# A helical minibinder against a Hypocreales CENP-V/GFA domain protein

The target was a CENP-V/GFA domain-containing protein from Hypocreales, and the starting design was a 70-residue minibinder. All structures and binding effects here were computed and would need experimental confirmation.

Target sequence: MSNQGHCNCESIKVELAAELQKDTLSCFCSNCQRAGGLFAPNYVVDEDKAKITDSSGTLKTFTATADSGNKVQRSFCGDCGSPVVTRTPKYPGKAIIKASLFDQIAAPTGEAFTKRRPEWQKPVDGAQQL

Starting design: SREERTESLKERLQKVVKAFKKEEIDNEEEIMFLLAELIKVMKILSSKDISEEQEEQIEETIERLEKMIS

Predicted structure:
């Protein structure tokens, strides 16, 4: 039950493998803030540990190119806008699943780009700060 | 010795973290993979009886991290 999530309109569903450790990593980079609010909560997983179902064909992908030439692929629901998954060809077989798709979101064990965390928001105790 | 190897691995990991904080990462999602790998390594290195297999996994992970920032 808690291993399943969906976008706001429920056209896209995500299932994480039951054996996965349920902890998240927070990203405060500018792209994550623009896509999801103050930060993005992420499950960083091997691709074969996440099943994404897009039965209505609403998933869209925005591809950004970094200065290095690396591609970042941000997939979201085209009907409701919910961020779903981020991938990059530089790390084949890996996926960054947006934990906000799930009703229960695990506490983070790490936070990244904390220079962009708003000064009025406190670090999560015990989480690695990068 | 095992203790010397473990301390060498911790030292390499600390250098990776320092270099990562100094470099501007142009692929913001790479920091997620770095952080995930870092947490895995730190958890194993804090364990008591680290196996030879775990030591090999840690060294491989540190090598990957070093390549990400080089």
């Amino acid at each position: 039950m808690s291993n399943q999530g969906h976008c706001n309109c429920e056209s896209i569903k995500v299932e994480l493998a039951a054996e996965l450790q349920k902890d998240t990593l927070s990203c405060f980079c500018s792209n994550c803030q623009r896509a999801g609010g103050l930060f993005a909560p992420n499950y960083v997983v091997d691709e074969d540990k996440a099943k994404i179902t897009d039965s209505s064909g609403t998933l869209k992908t925005f591809t950004a190119t970094a200065d290095s030439g690396n591609k970042v692929q941000r997939s979201f629901c085209g009907d409701c806008g919910s961020p779903v998954v981020t991938r990059t060809p530089k790390y084949p077989g890996k996926a960054i699943i947006k934990a906000s798709l799930f009703d229960q979101i695990a506490a983070p064990t790490g936070e990244a780009f904390t220079k962009r965390r708003p000064e009025w928001q406190k670090p999560v105790d015990g989480a690695q700060q990068l | 010795s095992r203790e010397e190897r473990t301390e060498s691995l911790k030292e390499r990991l600390q250098k990776v973290v320092k270099a990562f904080k100094k470099e501007e990462i142009d692929n913001e999602e790479e920091i997620m993979f770095l952080l995930a790998e870092l947490i895995k390594v730190m958890k194993i290195l804090s364990s008591k009886d680290i196996s030879e297999e775990q030591e090999e996994q840690i060294e491989e992970t540190i090598e990957r991290l070093e390549k990400m920032i080089s």

The binder laid its second helix across the target's strands. Along that helix, Ile31, Met32, Phe33 and Leu35 met a largely nonpolar surface that included the target's Leu25, Val44, Ile96 and Leu130, while Glu29 and Glu30 formed salt bridges. The first and third helices touched the edges of the site.

Substitutions always refer to the binder. Each trial was built on and compared with the reference, the best design up to that point.

## The second helix and its flanks

Trial 1 altered the binder by D26S, E29K and F33L. Asp26 had hydrogen-bonded to the target's Ser68, Glu29 had paired with its Arg74, and Phe33 had rested against its Val44, Tyr91, Lys94 and Ile96. The predicted grip was greatly loosened. No reliable pose emerged. A lysine facing Arg74 may have been repelled, though its effect was not isolated.

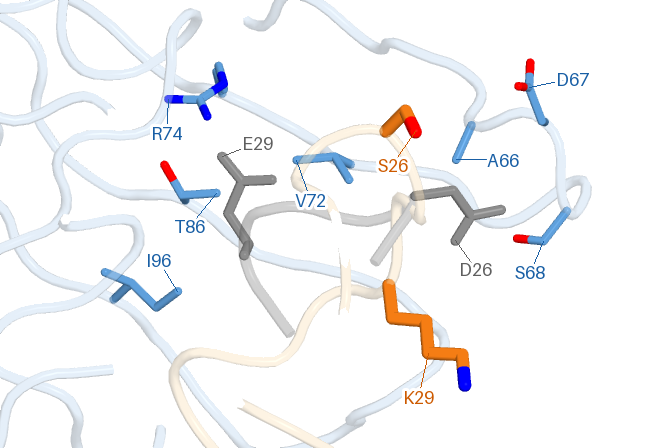
E29K and D26S laid onto the earlier pose near target Ser68 and Arg74, with old side chains gray, new ones orange and target residues blue. Only one of the repeated predictions is pictured each time, with dashes for its possible hydrogen bonds; the discussion ignores those that don't recur across predictions.

Trial 2 tried K22E, E30K and F33L. Lys22 had no steady partner, Glu30 had paired with the target's Lys90, and Phe33 had lain against its Val44 and Tyr91. Modelled binding dropped. The binder's placement became uncertain, plausibly because the charge reversal at position 30 turned attraction to Lys90 into repulsion.

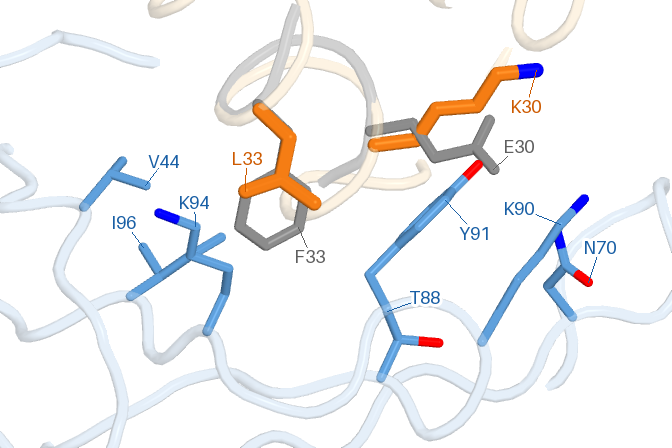
F33L and E30K near target Val44, Lys90 and Tyr91.

Trial 3 introduced F20Y and K21Y, replacing first-helix residues that both touched the target's Leu130. Placed in the reference, they left predicted binding about where it was, and were not kept. Tyr21 met the target's Phe113 and Leu130, hydrogen-bonding to the latter's backbone, while Tyr20 only grazed its Tyr91. These new contacts brought no evident advantage.

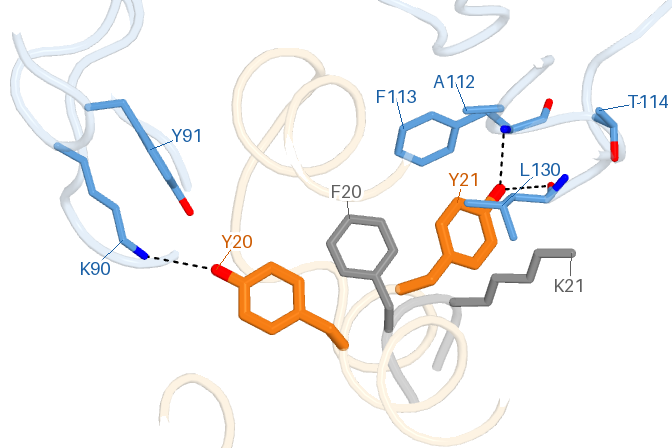
K21Y and F20Y, with the old binder laid onto the new pose, near target Tyr91, Phe113 and Leu130.

Trial 4 combined M32E, F33A and L35W. Met32 had contacted the target's Leu25, Cys27, Asn42 and Ile96, Phe33 its Val44 and Tyr91, and Leu35 its Leu25, Gly110 to Ala112, and Leu130. The computed binding outcome was a loss. The model found no dependable arrangement. Burying a charge, removing a ring and adding bulk could each have disrupted this nonpolar face.

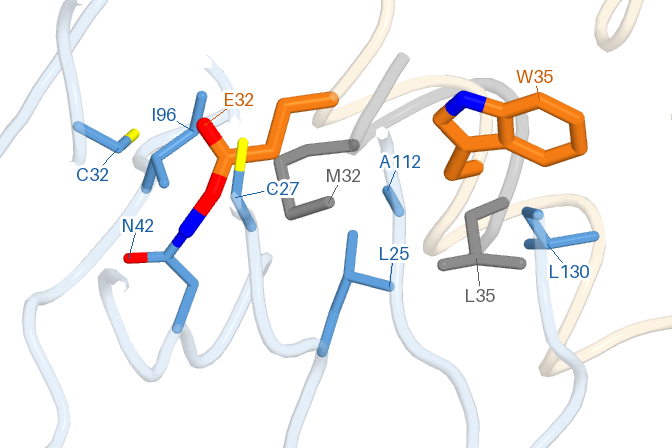
M32E and L35W near target Leu25, Cys27, Ala112 and Leu130.

Trial 5 made E28W, E29D and L35N. Glu28 had touched the target's Cys29 and Phe113 and hydrogen-bonded to its Asn31, Glu29 had reached its Arg74, and Leu35 had sat between its Leu25 and Leu130. Of reference and variant, the better predicted binder was the reference. The variant had no trustworthy pose, perhaps partly because asparagine suited the greasy site of Leu35 poorly.

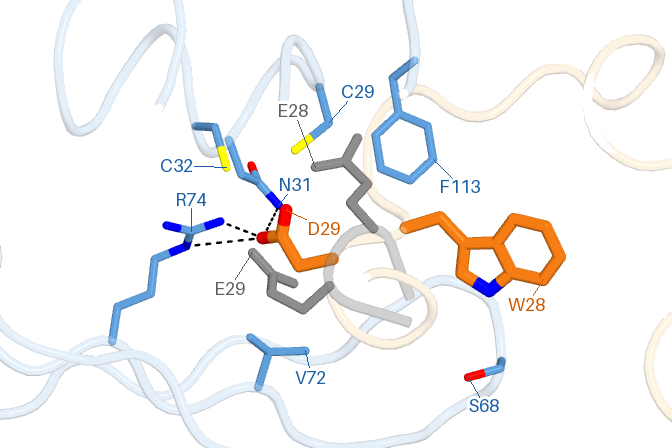
E29D and E28W near target Cys29, Asn31, Arg74 and Phe113.

Trial 6 altered the binder by D26G and M68F. Asp26 had contacted the target's Ala66 and Ser68, and the binder's Met68 had touched the target's Tyr91. The modelled grip stayed about as it was, and the reference stood. Neither new residue kept a steady contact, suggesting that these peripheral interactions contributed little.

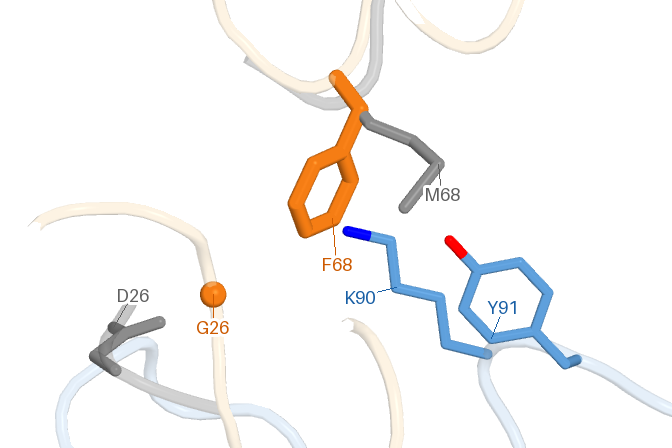
D26G and M68F, with the old binder laid onto the new pose, near target Lys90 and Tyr91.

## Around the target's Tyr91 and Ile96

Trial 7 tried E29F, F33L and I39V. Besides pairing with the target's Arg74, Glu29 had touched its Val72, Thr86 and Ile96. Phe33 had lain against the target's Val44, Tyr91, Lys94 and Ile96, and Ile39 against its Thr109 and Gln128. Predicted binding rose, and the variant became the reference.

Phe29 settled among the target's Thr86, Arg87, Thr88, Tyr91, Lys94 and Ile96. Leu33 retained the Tyr91 and Lys94 contacts, Val39 kept the same partners as before, and the binder's Glu24 gained a salt bridge to the target's Lys115. Filling this pocket may have been worth more than the old charge pair, with the smaller Leu33 leaving room, but the substitutions were not separated.

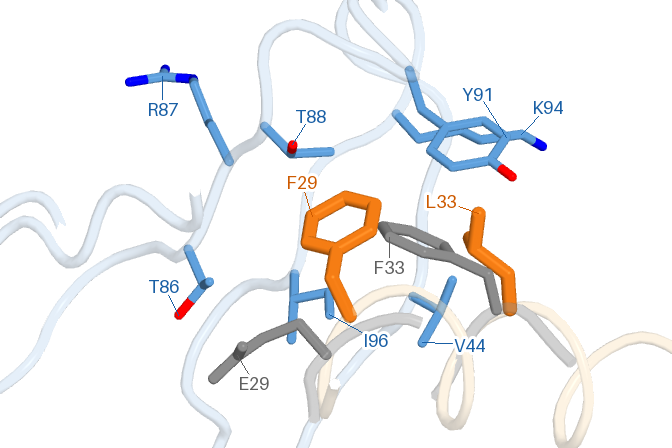
E29F and F33L near target Thr86, Thr88, Tyr91, Lys94 and Ile96.

Trial 8 introduced F29Y and A36L, changing the ring in that pocket and an alanine against the target's Val44. Placed in the reference, they shifted computed binding unfavorably. Tyr29 added hydrogen bonds to the backbone of the target's Tyr91 and Lys94, and Leu36 reached its Leu25, but the binder's Glu30 lost a hydrogen bond to Tyr91. The new bonds may not have repaid the cost of burying a hydroxyl.

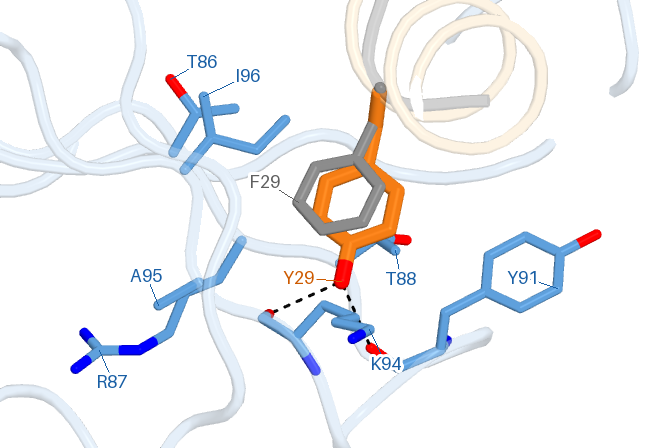
F29Y among target Thr86, Tyr91, Lys94 and Ile96.

Trial 9 combined K21R and L33F. Lys21 had touched the target's Leu130, and Leu33 its Tyr91 and Lys94. Against the reference, the predicted binding outcome was a loss. Arg21 hydrogen-bonded to the backbone of the target's Gln129 and Phe33 regained its Val44, while the Glu24 salt bridge disappeared. That loss, or crowding between the binder's Phe29 and Phe33, could have been responsible.

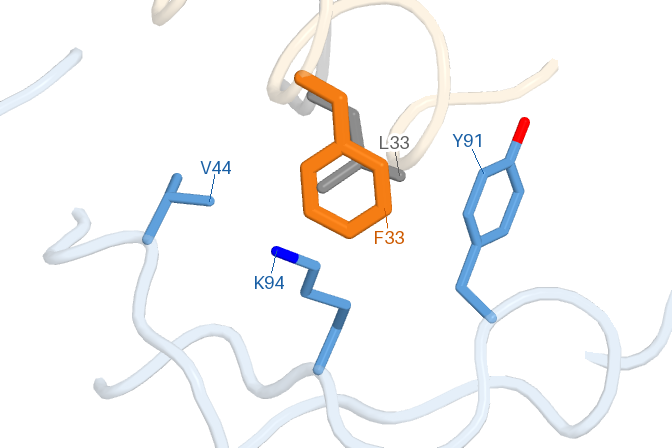
L33F near target Val44, Tyr91 and Lys94.

Trial 10 made N27F and F29D. Asn27 had only brushed the target around Asn70 and Phe113, whereas Phe29 had filled the pocket. Of the two designs, the reference was expected to bind better. Phe27 made little contact, and Asp29 hydrogen-bonded to the target's Ser68 and Asn70 instead of entering the pocket. Vacating that site was the likeliest cost.

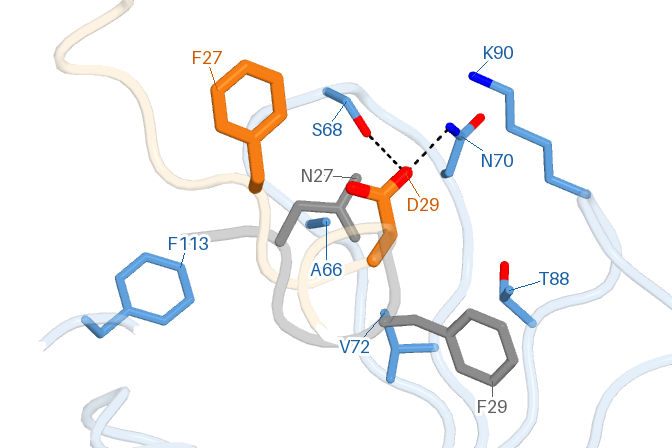
F29D and N27F near target Ala66, Ser68, Asn70 and Phe113.

## The target's Leu130 edge and the start of the second helix

Trial 11 altered the binder by E4M, F20I and L38I. In the reference, Glu4 and Phe20 had no steady target contact, and Leu38 touched the target's Gln128 and Leu130. The predicted grip tightened, and all three were carried forward. Ile20 reached Leu130, Ile38 kept only Gln128, and Met4 stayed out of the interface. A better fit around Leu130 was possible, but the contacts did not clearly explain the gain.

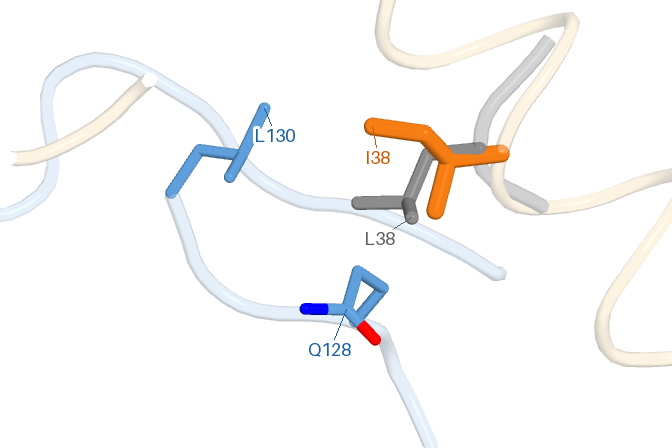
L38I beside target Gln128 and Leu130.

Trial 12 tried N27Q and E30Y. Asn27 had been marginal, while Glu30 had held a salt bridge to the target's Lys90 and a hydrogen bond to its Tyr91. Modelled binding dropped. Gln27 remained marginal, and Tyr30 leaned on Tyr91 without either polar interaction. Together with trial 2, this suggested that position 30 benefited from a negative charge.

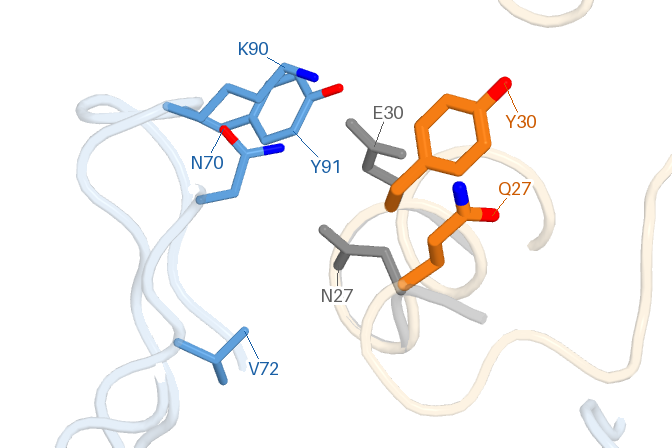
E30Y and N27Q near target Asn70, Lys90 and Tyr91.

Trial 13 introduced K21E, E28A and A36K. Lys21 had contacted the target's Gln129 and Leu130, Glu28 now paired with its Arg74, and Ala36 touched its Val44. These substitutions left predicted binding roughly unchanged and were set aside. Glu21 made only faint contact, Ala28 still touched the target's Cys29 and Phe113, and Lys36 reached its Leu25 and hydrogen-bonded to the Val44 backbone. The Arg74 salt bridge was either dispensable or offset by new contacts.

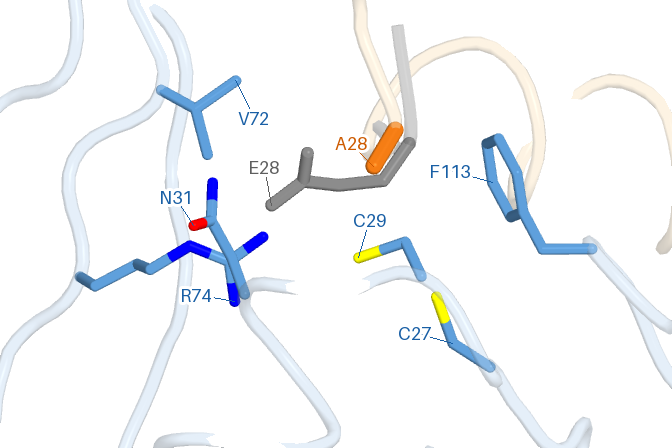
E28A near target Cys29, Arg74 and Phe113.

Trial 14 combined E28M, F29N and L35Y. Glu28 had paired with the target's Arg74, Phe29 had occupied the pocket, and Leu35 had spanned the target's Leu25, Gly110 to Ala112, and Leu130. The computed binding outcome was a loss. Met28 lay against the target's Cys27, Cys29, Cys32 and Val72. Asn29 hydrogen-bonded to the target's Thr86 but missed its Tyr91 and Lys94, and Tyr35 kept only Ala112 and Leu130. Poorer nonpolar packing at positions 29 and 35 probably outweighed the new contacts.

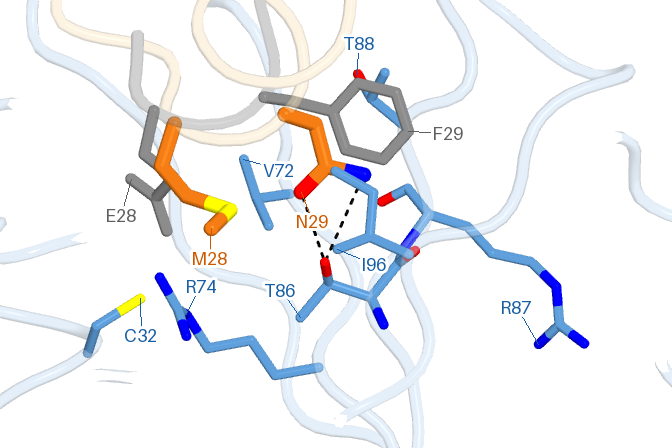
F29N and E28M near target Cys32, Arg74, Thr86 and Ile96.

Trial 15 made I31L and I58A. Ile31 had touched the target's Phe113, and Ile58 had no steady target contact. Of the two designs, the better predicted binder was the variant, which became the reference. Leu31 reached the target's Ala112 and Leu130 as well as Phe113, and the binder's Met32 recovered contact with the target's Leu25. Leucine's shape plausibly fitted better, although an indirect effect of Ala58 could not be excluded.

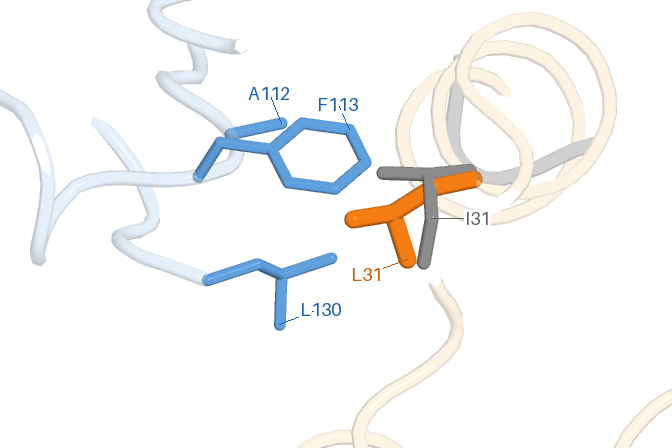
I31L against target Ala112, Phe113 and Leu130.

## The target's Gln128 and the nonpolar face

Trial 16 altered the binder by E37G and M42K. Glu37 had no steady partner, and Met42 had rested on the target's Gln128. The modelled grip tightened, and both substitutions were retained. Lys42 hydrogen-bonded to Gln128, and the binder's Ile38 gained contact with the target's Leu130. A polar partner may have suited the glutamine better. Gly37 made no steady contact, and its role was unclear.

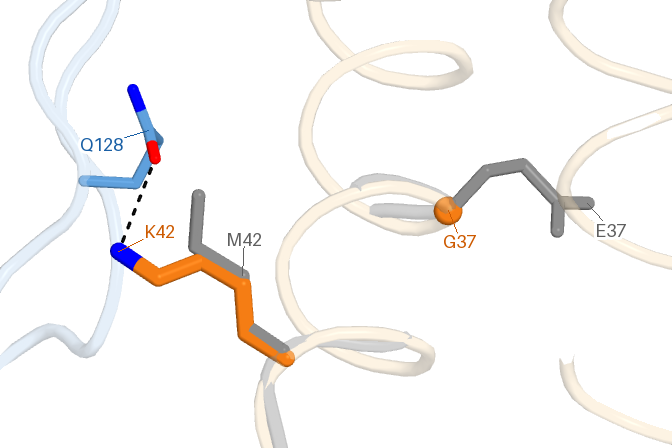
M42K and E37G with target Gln128.

Trial 17 tried T6V, I20V and F29I. Thr6 had been outside the interface, Ile20 against the target's Leu130, and Phe29 in the pocket. Predicted binding held about steady, so the reference stayed. Val6 remained outside and Val20 kept Leu130. Ile29 exchanged the target's Tyr91 and Lys94 for its Val72 while retaining the rest of the pocket, suggesting that nonpolar character mattered more than an aromatic ring.

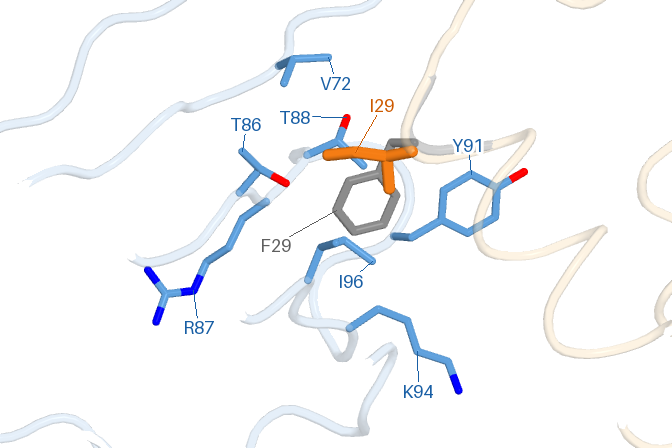
F29I among target Val72, Thr86, Thr88 and Ile96.

Trial 18 introduced L31I, I38P and V39Y. Leu31 had contacted the target's Ala112, Phe113 and Leu130, Ile38 its Gln128 and Leu130, and Val39 its Thr109. Placed in the reference, these substitutions shifted computed binding sharply for the worse. Ile31 kept only Phe113, Pro38 and Tyr39 had no steady contacts, and the binder's Leu35 lost the target's Gly110 and Glu111. Proline probably distorted the helix, though the other changes may have contributed.

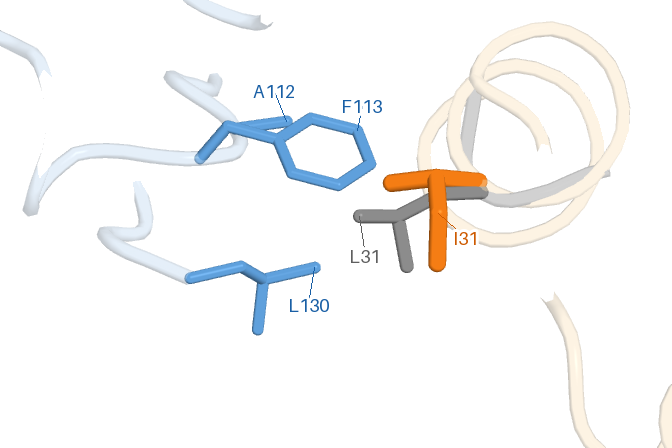
L31I near target Ala112, Phe113 and Leu130.

## What the target favored

The best design came from trial 16 and carried E4M, F20I, E29F, I31L, F33L, E37G, L38I, I39V, M42K and I58A. It was predicted to bind far better than the start, with a confidently modelled interface.

Final design: SREMRTESLKERLQKVVKAIKKEEIDNEFELMLLLAGIVKVKKILSSKDISEEQEEQAEETIERLEKMIS

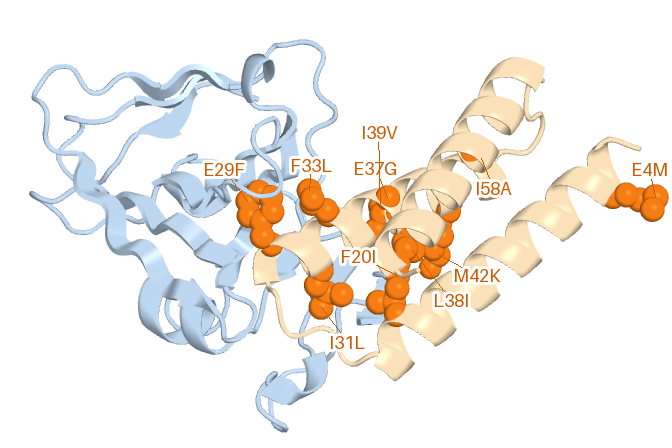
The final complex, with the target pale blue, the binder pale orange and side chains that differ from the start as orange spheres.

The predictions favored an unbroken second helix with a nonpolar face, although no substitution was tested alone. Binder position 29 suited phenylalanine or isoleucine in the pocket by the target's Thr86 and Ile96, with leucine beside it at 33. Leu31 and Leu35 covered the target's Ala112 and Leu130, Met32 lay over its Leu25 and Ile96, and compact aliphatic residues at 20, 38 and 39 lined the edge.

At the rim, the predictions favored glutamate at 30 facing the target's Lys90 and lysine at 42 bonding to its Gln128. Positions 21, 26, 28 and 68 appeared more tolerant. They disfavored designs with polar or charged residues in place of Phe29, Met32 or Leu35, bulky rings at 35 or 39, loss of the acid at 30, or proline within the helix. Extra hydrogen bonds did not appear to compensate for poorer nonpolar fit.